Student: The target is a bacterial antibiotic biosynthesis monooxygenase: MHTAFIRIKVRTDSAESVAAAMRALVAPTLAEQGCHVYSFYRDLDDPSLFLCFEQWASRADLDTHGSTAHVQAFLRAFGPVIERWESNHATTLTNEYDSCNEP

The starting design is an 89-residue minibinder: NEEEIRKALLSELEELAEKLEKSGKDSASIEKLQKQIRRAIKEAQKIAGNEKYEEILFDLYYVRYYLGTFKEPKASAAKVKELIERLKQ

Modelled complex:
């Protein structure tokens, strides 16, 4: 299992069109081999900052994702307005479905 | 003009490739490289509308995606070196 947290900062005047395009990436990405989790979020303080949470069966599946037609089309259309693309790769400290021990 | 922009872009890409080769994989190092990629993209955008430079632009968008997603500076450097060779032609 390969887990990634992605942060994508875009030009402010393009944030709404990028948000729509990111929503459109979800269904085709979830249909890819090895995709377990793929979800986008918008930062509450900076509406031009987008977050993605991803889990893939393998690093190789994530590599293949970058070569798909839908990722390539996104990068070609919105590459001009993306300012930063950053990540953290992680392993689970606890089961991701644990709600933790509530008092 | 176009030739001045081409030389500036070559200089930026050569610096970027060199820094990518020497870089660590930590988040702070990657953030600094992201700033350099942004500068290279801005230089390439000054010649927008030329097919050769549009392909170089797309490849830089992909390098930004790749570096940001995988945090592999040396592999990213290899991609930038290919761009440099195409730009020299």
């Amino acid at each position: 299992m390969h887990t990634a947290f992605i942060r994508i900062k875009v030009r402010t005047d393009s944030a709404e069109s990028v948000a729509a395009a990111m929503r459109a990436l979800v269904a085709p990405t979830l249909a890819e081999q090895g995709c377990h989790v793929y979800s986008f979020y918008r930062d509450l303080d900076d509406p031009s900052l987008f977050l993605c949470f991803e889990q893939w069966a393998s690093r190789a599946d994530l590599d293949t994702h970058g070569s798909t037609a839908h990722v390539q089309a996104f990068l070609r259309a919105f590459g001009p307005v993306i300012e930063r693309w950053e990540s953290n790769h992680a392993t689970t400290l606890t089961n991701e479905y644990d709600s933790c021990n509530e008092p | 003009n176009e030739e001045e922009i081409r030389k500036a872009l070559l200089s930026e890409l050569e610096e970027l490739a060199e820094k990518l080769e020497k870089s660590g994989k930590d988040s702070a190092s990657i953030e600094k490289l992201q700033k350099q990629i942004r500068r290279a993209i801005k230089e390439a955008q000054k010649i927008a509308g030329n097919e050769k430079y549009e392909e170089i632009l797309f490849d830089l968008y992909y390098v930004r995606y790749y570096l940001g997603t995988f945090k592999e500076p040396k592999a990213s450097a290899a991609k930038v070196k290919e761009l440099i060779e195409r730009l020299k032609q």

What does the site look like?

Tutor: The target offers a helical surface from R59 to P80, beside a strand from E83 to H89. The binder meets both mainly through its helix 3. All structures here, and all gains or losses in binding, are computed rather than measured.

Student: Binder Q34 hydrogen-bonds to the backbone of target W85, and binder E72 forms a salt bridge with target R59. What do Q34→I and E72→H do?

Tutor: Predicted affinity falls far below that of the start, and no reliable pose emerges. Isoleucine's side chain cannot hydrogen-bond and histidine lacks the negative charge, so either loss could matter.

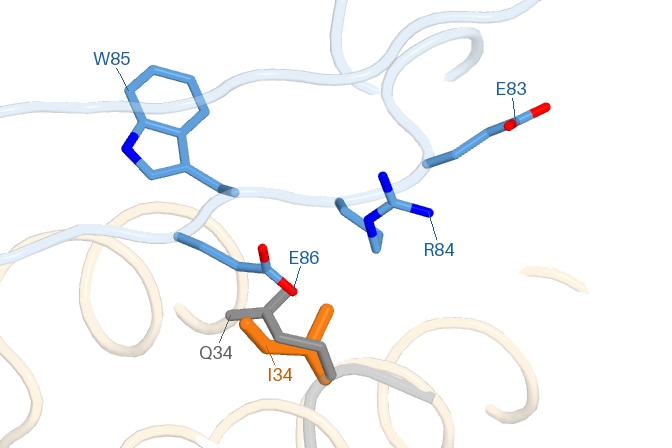
Q34→I laid onto the earlier pose, with the old side chain gray, the new one orange, and target E83, R84, W85 and E86 blue. These views use one predicted model apiece and draw its polar contacts as dashes; only those that persist from model to model count as bonds in the text.

Student: Binder G68 makes backbone hydrogen bonds with target S87. What about G68→N with E72→W?

Tutor: This mutant greatly underperforms the start in silico and cannot be placed with confidence. Asparagine may crowd the target's strand, while tryptophan cannot keep the salt bridge.

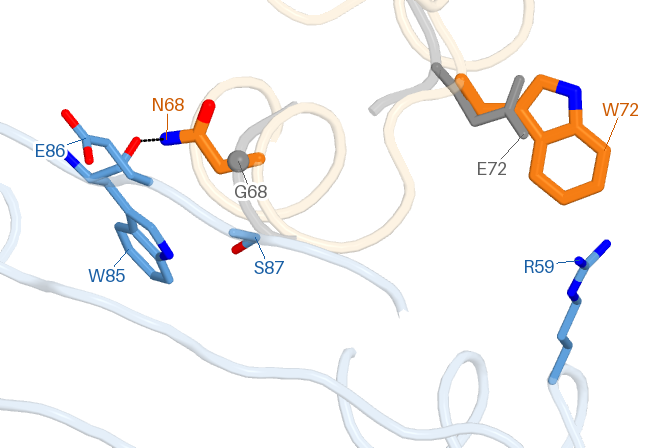
G68→N and E72→W near target R59, W85, E86 and S87.

Student: Binder Y65 rests against target G66, V71, L75 and W85, and binder F70 against target R59, L62 and D63. How do Y65→A and F70→L fare?

Tutor: Predicted affinity decreases sharply, leaving the pose uncertain. Removing both rings probably strips away much of the buried surface.

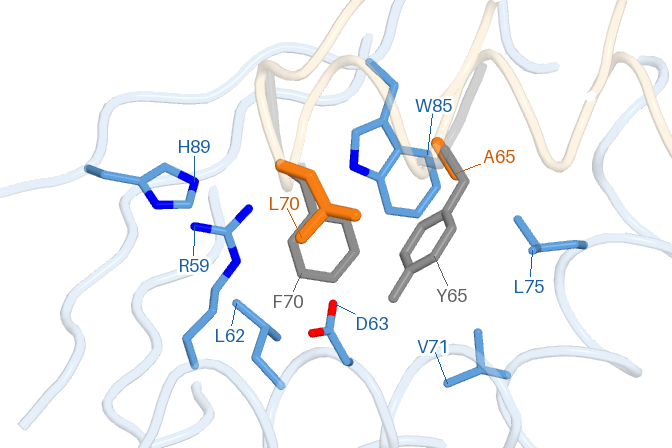
Y65→A and F70→L laid onto the earlier pose, near target R59, L62, L75 and W85.

Student: Binder Y61 covers target G79 and P80, while K71, in a binder loop, bonds to the backbone of target S87. And Y61→I with K71→S?

Tutor: The pair is predicted to be strongly deleterious. I61 touches target L75 and P80, and S71 bonds to target S87, but binder F58 and Y62 leave target L75. Helix 3 may be seated differently.

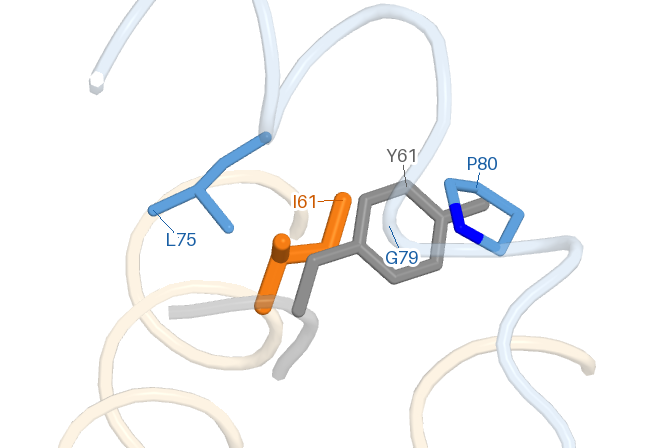
Y61→I near target L75, G79 and P80.

Student: Binder F58 contacts target Q72, L75 and R76, and binder Y62 also touches that leucine. What follows from F58→Y and Y62→D?

Tutor: Predicted affinity falls steeply, with no dependable pose. A carboxylate beside a leucine could be costly to bury.

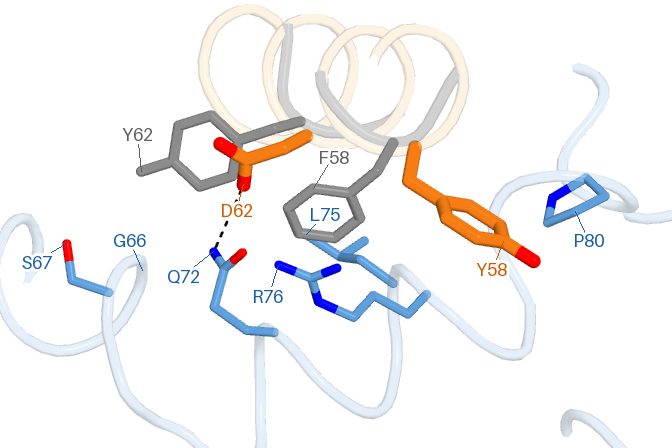
F58→Y and Y62→D near target Q72, L75 and R76.

Student: Binder R64 hydrogen-bonds to the target backbone at G79 and I82. What about R64→F, with F70→N at the ring over target L62?

Tutor: The mutant underperforms badly in silico, and its placement is unresolved. Phenylalanine cannot make arginine's hydrogen bonds, and asparagine offers little nonpolar surface, so both may contribute.

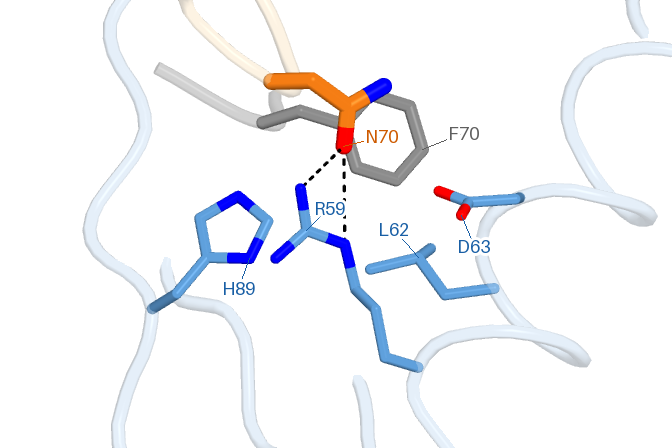
F70→N near target R59, L62, D63 and H89.

Student: Q36, in binder helix 2, has no lasting target contact. What if Q36→Y accompanies F58→Y?

Tutor: Predicted affinity rises, making this the best design so far, and both mutations carry forward. Y36 still has no lasting contact, and Y58 lies against target R76 alone, so the contacts don't explain the gain. It does cast suspicion on Y62→D in the earlier pairing.

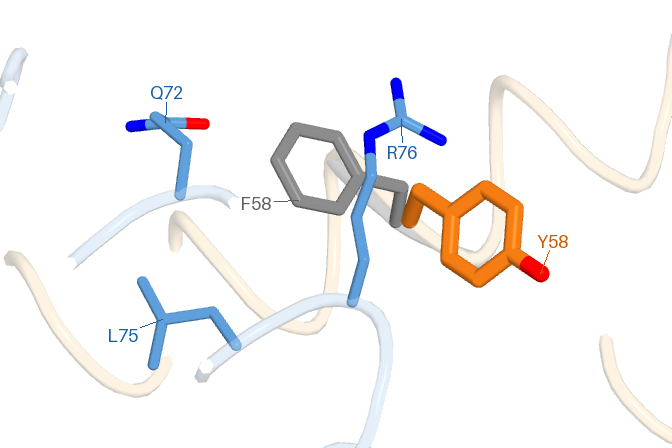
F58→Y near target Q72, L75 and R76.

Student: Now binder Y58 touches target R76, and binder Y62 touches target Q72 and L75. What do Y58→I and Y62→M give?

Tutor: Predicted affinity decreases greatly against the best design so far, and no convincing pose remains. The aliphatic side chains may fail to cover what the rings covered.

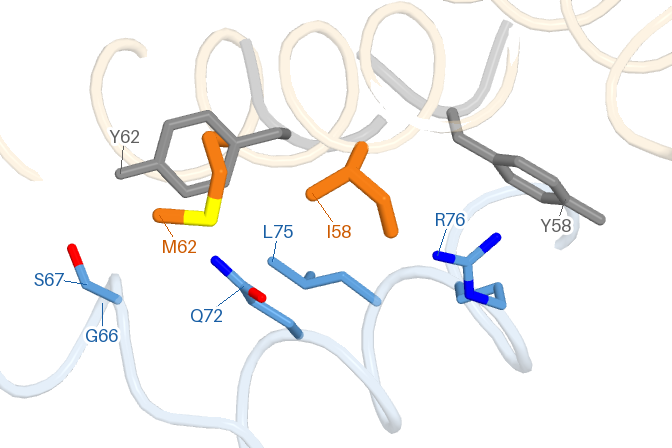
Y58→I and Y62→M near target Q72, L75 and R76.

Student: Consider Y65→W, at the ring meeting target V71, L75 and W85, and K71→P, at the lysine bonded to target S87.

Tutor: They are predicted to be highly deleterious. W65 keeps its neighbors except target V71, and P71 touches target H89 but loses the lysine's bond. Binder T69 also loses its hydrogen bond to target W85. The bulkier ring or the rigid proline may disturb the fit along the strand.

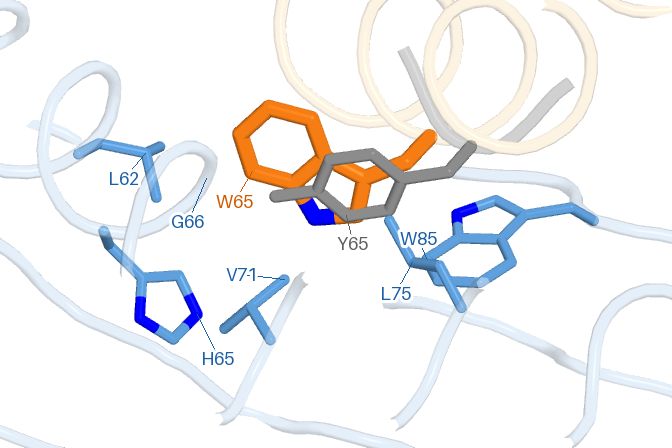
Y65→W near target G66, V71, L75 and W85.

Student: Q45, in binder helix 2, only grazes target P80. What about Q45→K, with Y65→L in that same hydrophobic patch?

Tutor: Predicted affinity falls a long way, and the pose is undetermined. Since Q45 is peripheral, the lost tyrosine ring is the likelier cause, though it isn't isolated.

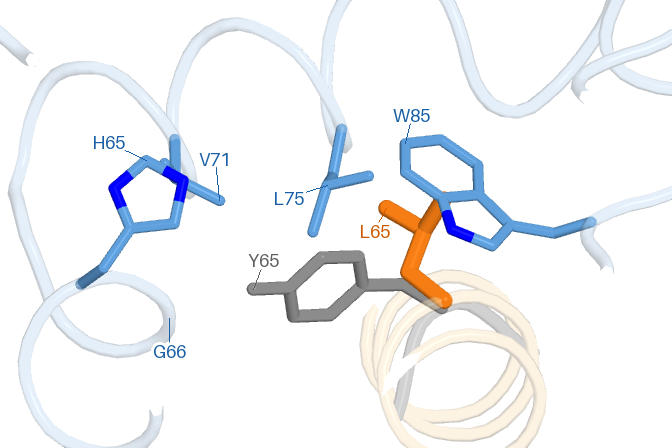
Y65→L laid onto the earlier pose, near target G66, V71, L75 and W85.

Student: And Q45→E with Y62→N, replacing the ring against target Q72 and L75?

Tutor: This mutant outperforms the best design so far in silico, and both mutations stay. E45 still just brushes target P80, while N62 hydrogen-bonds to target Q72. A small neutral amide may suit that glutamine better than aspartate or methionine does, but E45 could share the credit.

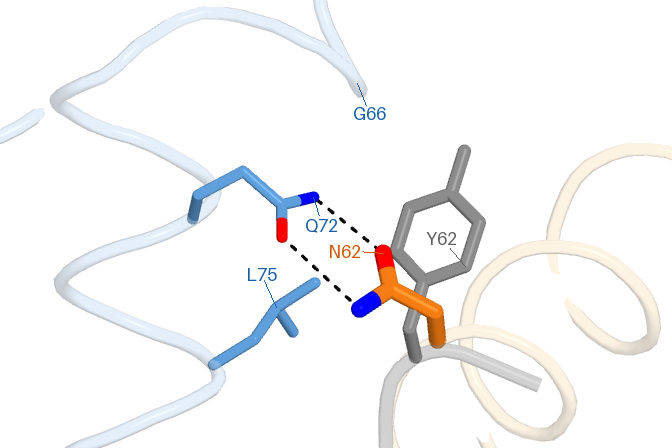
Y62→N near target G66, Q72 and L75.

Student: What about Y58→D, at the ring on target R76, and R64→Y, at the arginine bonded to target G79 and I82?

Tutor: Predicted affinity decreases markedly. D58 forms a salt bridge with target R76 and Y64 leans on target W85, but the bonds to the target backbone vanish, as does binder E31's salt bridge with target R7. The new contacts apparently cannot compensate.

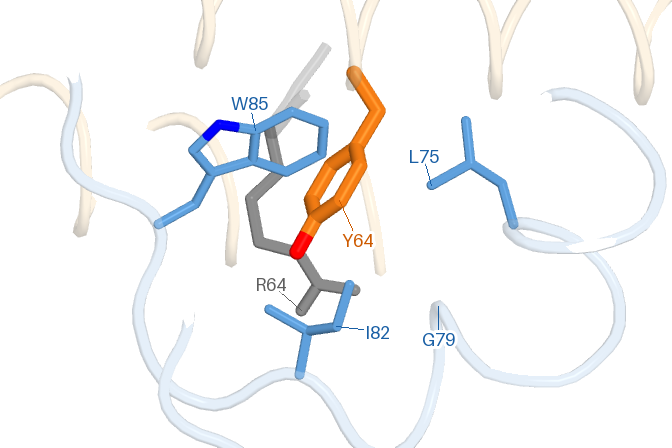
R64→Y near target L75, G79, I82 and W85.

Student: Binder Y66 sits against target G66, and binder Y61 still covers target G79 and P80. How do Y61→L and Y66→Q fare?

Tutor: They underperform by a wide margin in silico. L61 keeps the same neighbors, Q66 hardly reaches target D63, and the bridge to target R7 is lost. Leucine may cover the glycine and proline less well than a flat ring.

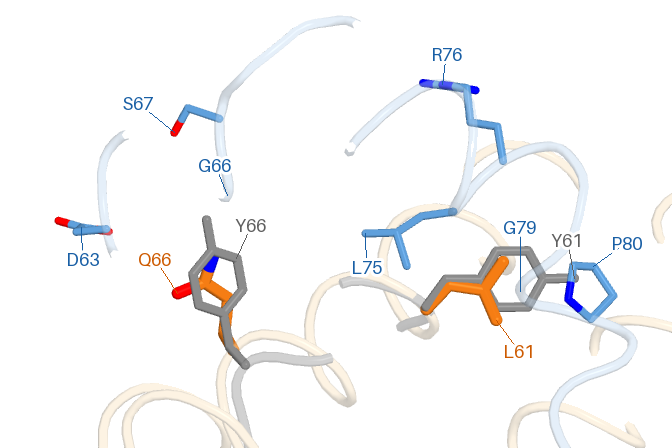
Y61→L and Y66→Q near target D63, G66, G79 and P80.

Student: Binder F70 lies on target R59, L62 and D63, and binder K71 now meets target S87 and H89. What about F70→L with K71→Q?

Tutor: Predicted affinity falls. L70 keeps target L62 and D63 and bonds to target R59 through its backbone, while Q71 adds a bond to target S87. Extra hydrogen bonds may not repay the loss of the ring or the charge.

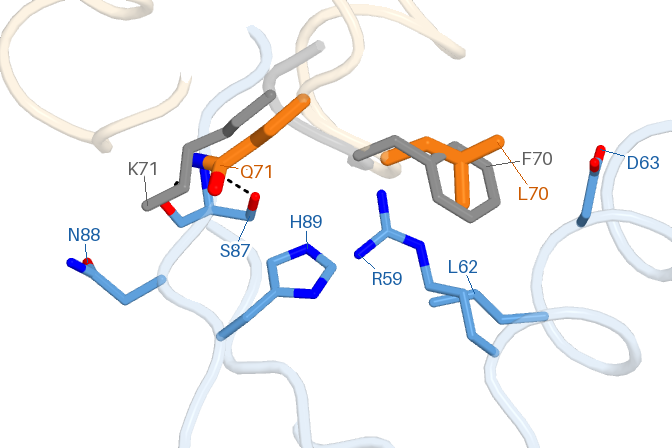
F70→L and K71→Q near target R59, L62, D63, S87 and H89.

Student: And Y65→S with F70→Y, changing the rings on target L75 and L62 respectively?

Tutor: That combination is predicted to be severely deleterious, with no trustworthy pose. Serine probably leaves the hydrophobic patch unfilled, which obscures any effect of the added hydroxyl at binder position 70.

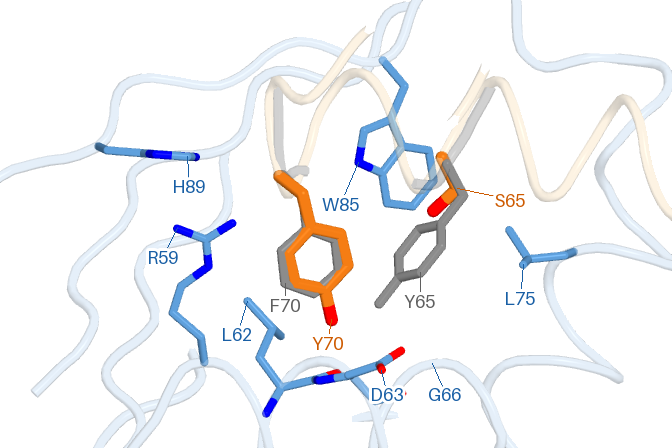
Y65→S and F70→Y laid onto the earlier pose, near target L62, G66, L75 and W85.

Student: Binder T69 touches target L62 and hydrogen-bonds to target W85 and H89. What if T69→S accompanies F70→L?

Tutor: Predicted affinity decreases. S69 bonds through its backbone to target S87 and H89 but loses the bond to target W85, and L70 no longer touches target D63. Trimming both side chains may loosen this end of the helix.

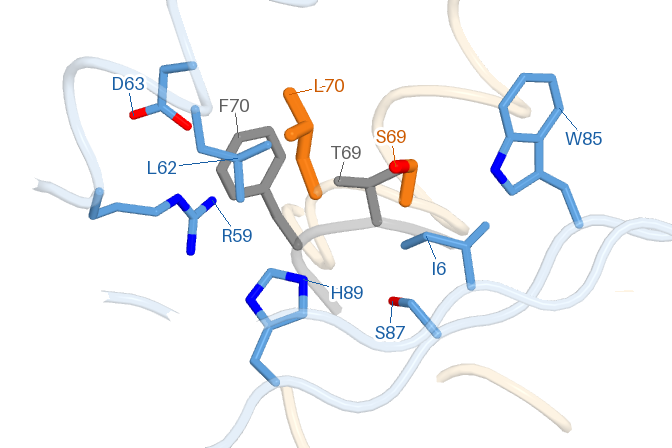
T69→S and F70→L near target L62, D63, W85, S87 and H89.

Student: A75, in binder helix 4, makes no stable contact. What about A75→E with Y66→R, replacing the ring on target G66?

Tutor: The pair is predicted to be beneficial and joins the best design so far. R66 forms a salt bridge with target D63, and E75 forms one with target R59. These matched charges plausibly outweigh the repulsion between binder R66 and nearby target R59, though neither mutation is seen alone.

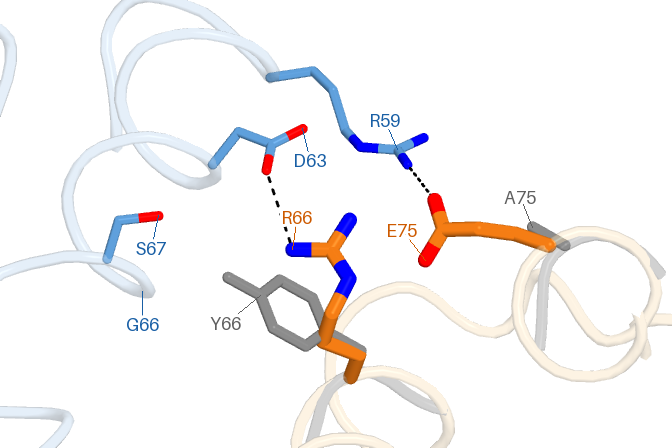
Y66→R and A75→E near target R59, D63, G66 and S67.

Student: What happens with Y61→F, over target G79 and P80, and E72→V, at the glutamate paired with target R59?

Tutor: The mutant underperforms in silico. F61 preserves the packing, but V72 scarcely reaches target R59. The lost salt bridge is a likely cause, although the missing hydroxyl could matter too.

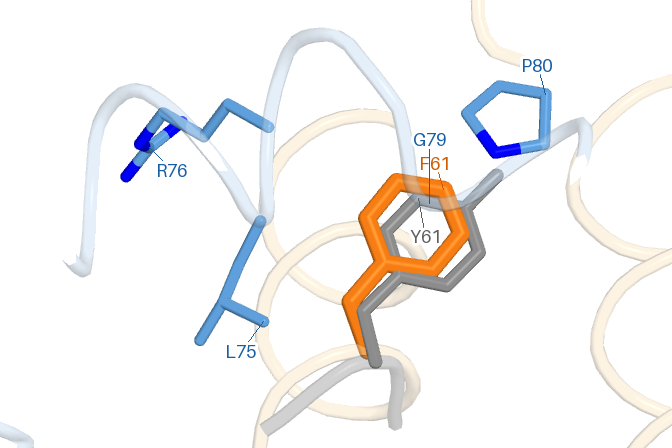
Y61→F near target L75, R76, G79 and P80.

Student: And Y61→N at that same ring, with N62→H at the asparagine bonded to target Q72?

Tutor: Predicted affinity falls sharply. N61 shifts to target L75, H62 bonds to target D63, and binder Q34 loses its bond to target W85. The binder seems to slip, perhaps for want of a ring at position 61.

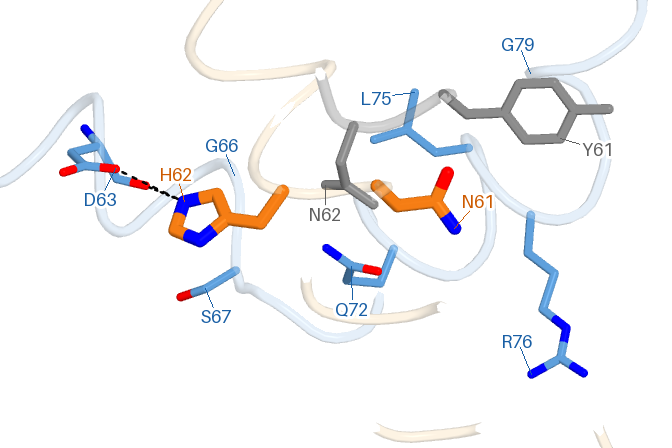
Y61→N and N62→H near target D63, Q72, L75 and G79.

Student: Which design is best overall?

Tutor: The one carrying Q36→Y, Q45→E, F58→Y, Y62→N, Y66→R and A75→E. It far outperforms the start in silico, with a confidently predicted interface. Its sequence is: NEEEIRKALLSELEELAEKLEKSGKDSASIEKLQKYIRRAIKEAEKIAGNEKYEEILYDLYNVRYRLGTFKEPKESAAKVKELIERLKQ

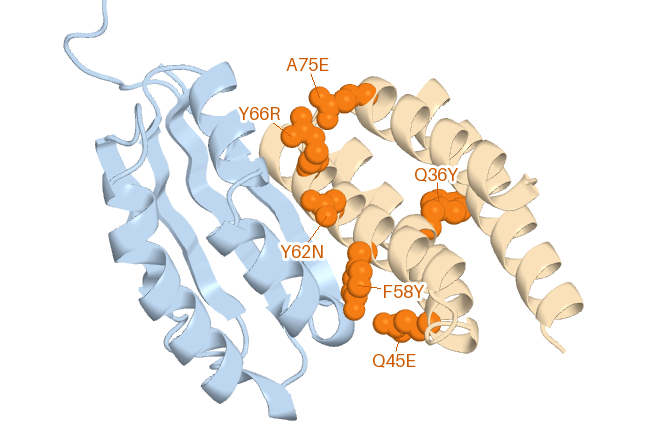
The final complex, with the target pale blue, the binder pale orange and side chains that differ from the start as orange spheres.

Student: So what does this target want from a binder?

Tutor: The mutations come in pairs, so preferences at single positions are inferences. The predictions favor an aromatic face on binder helix 3: Y58 against target R76, Y61 over target G79 and P80, Y65 against target L75 and W85, and F70 over target L62.

Around those rings they favor well-placed hydrogen bonds, from binder N62 to target Q72, from binder R64 to the target backbone at G79 and I82, and from binder Q34, G68, T69 and K71 to the target's strand. They also favor complementary charges, with binder E72 and E75 facing target R59 and binder R66 facing target D63.

In the binder, they argue against replacing Y65 with something smaller or larger, removing the rings at 58, 61 or 70, putting aspartate at 62, making R64 aromatic, enlarging G68 or neutralizing E72. A new salt bridge or hydrogen bond is no guarantee of higher predicted affinity when one of those anchors is lost along the way.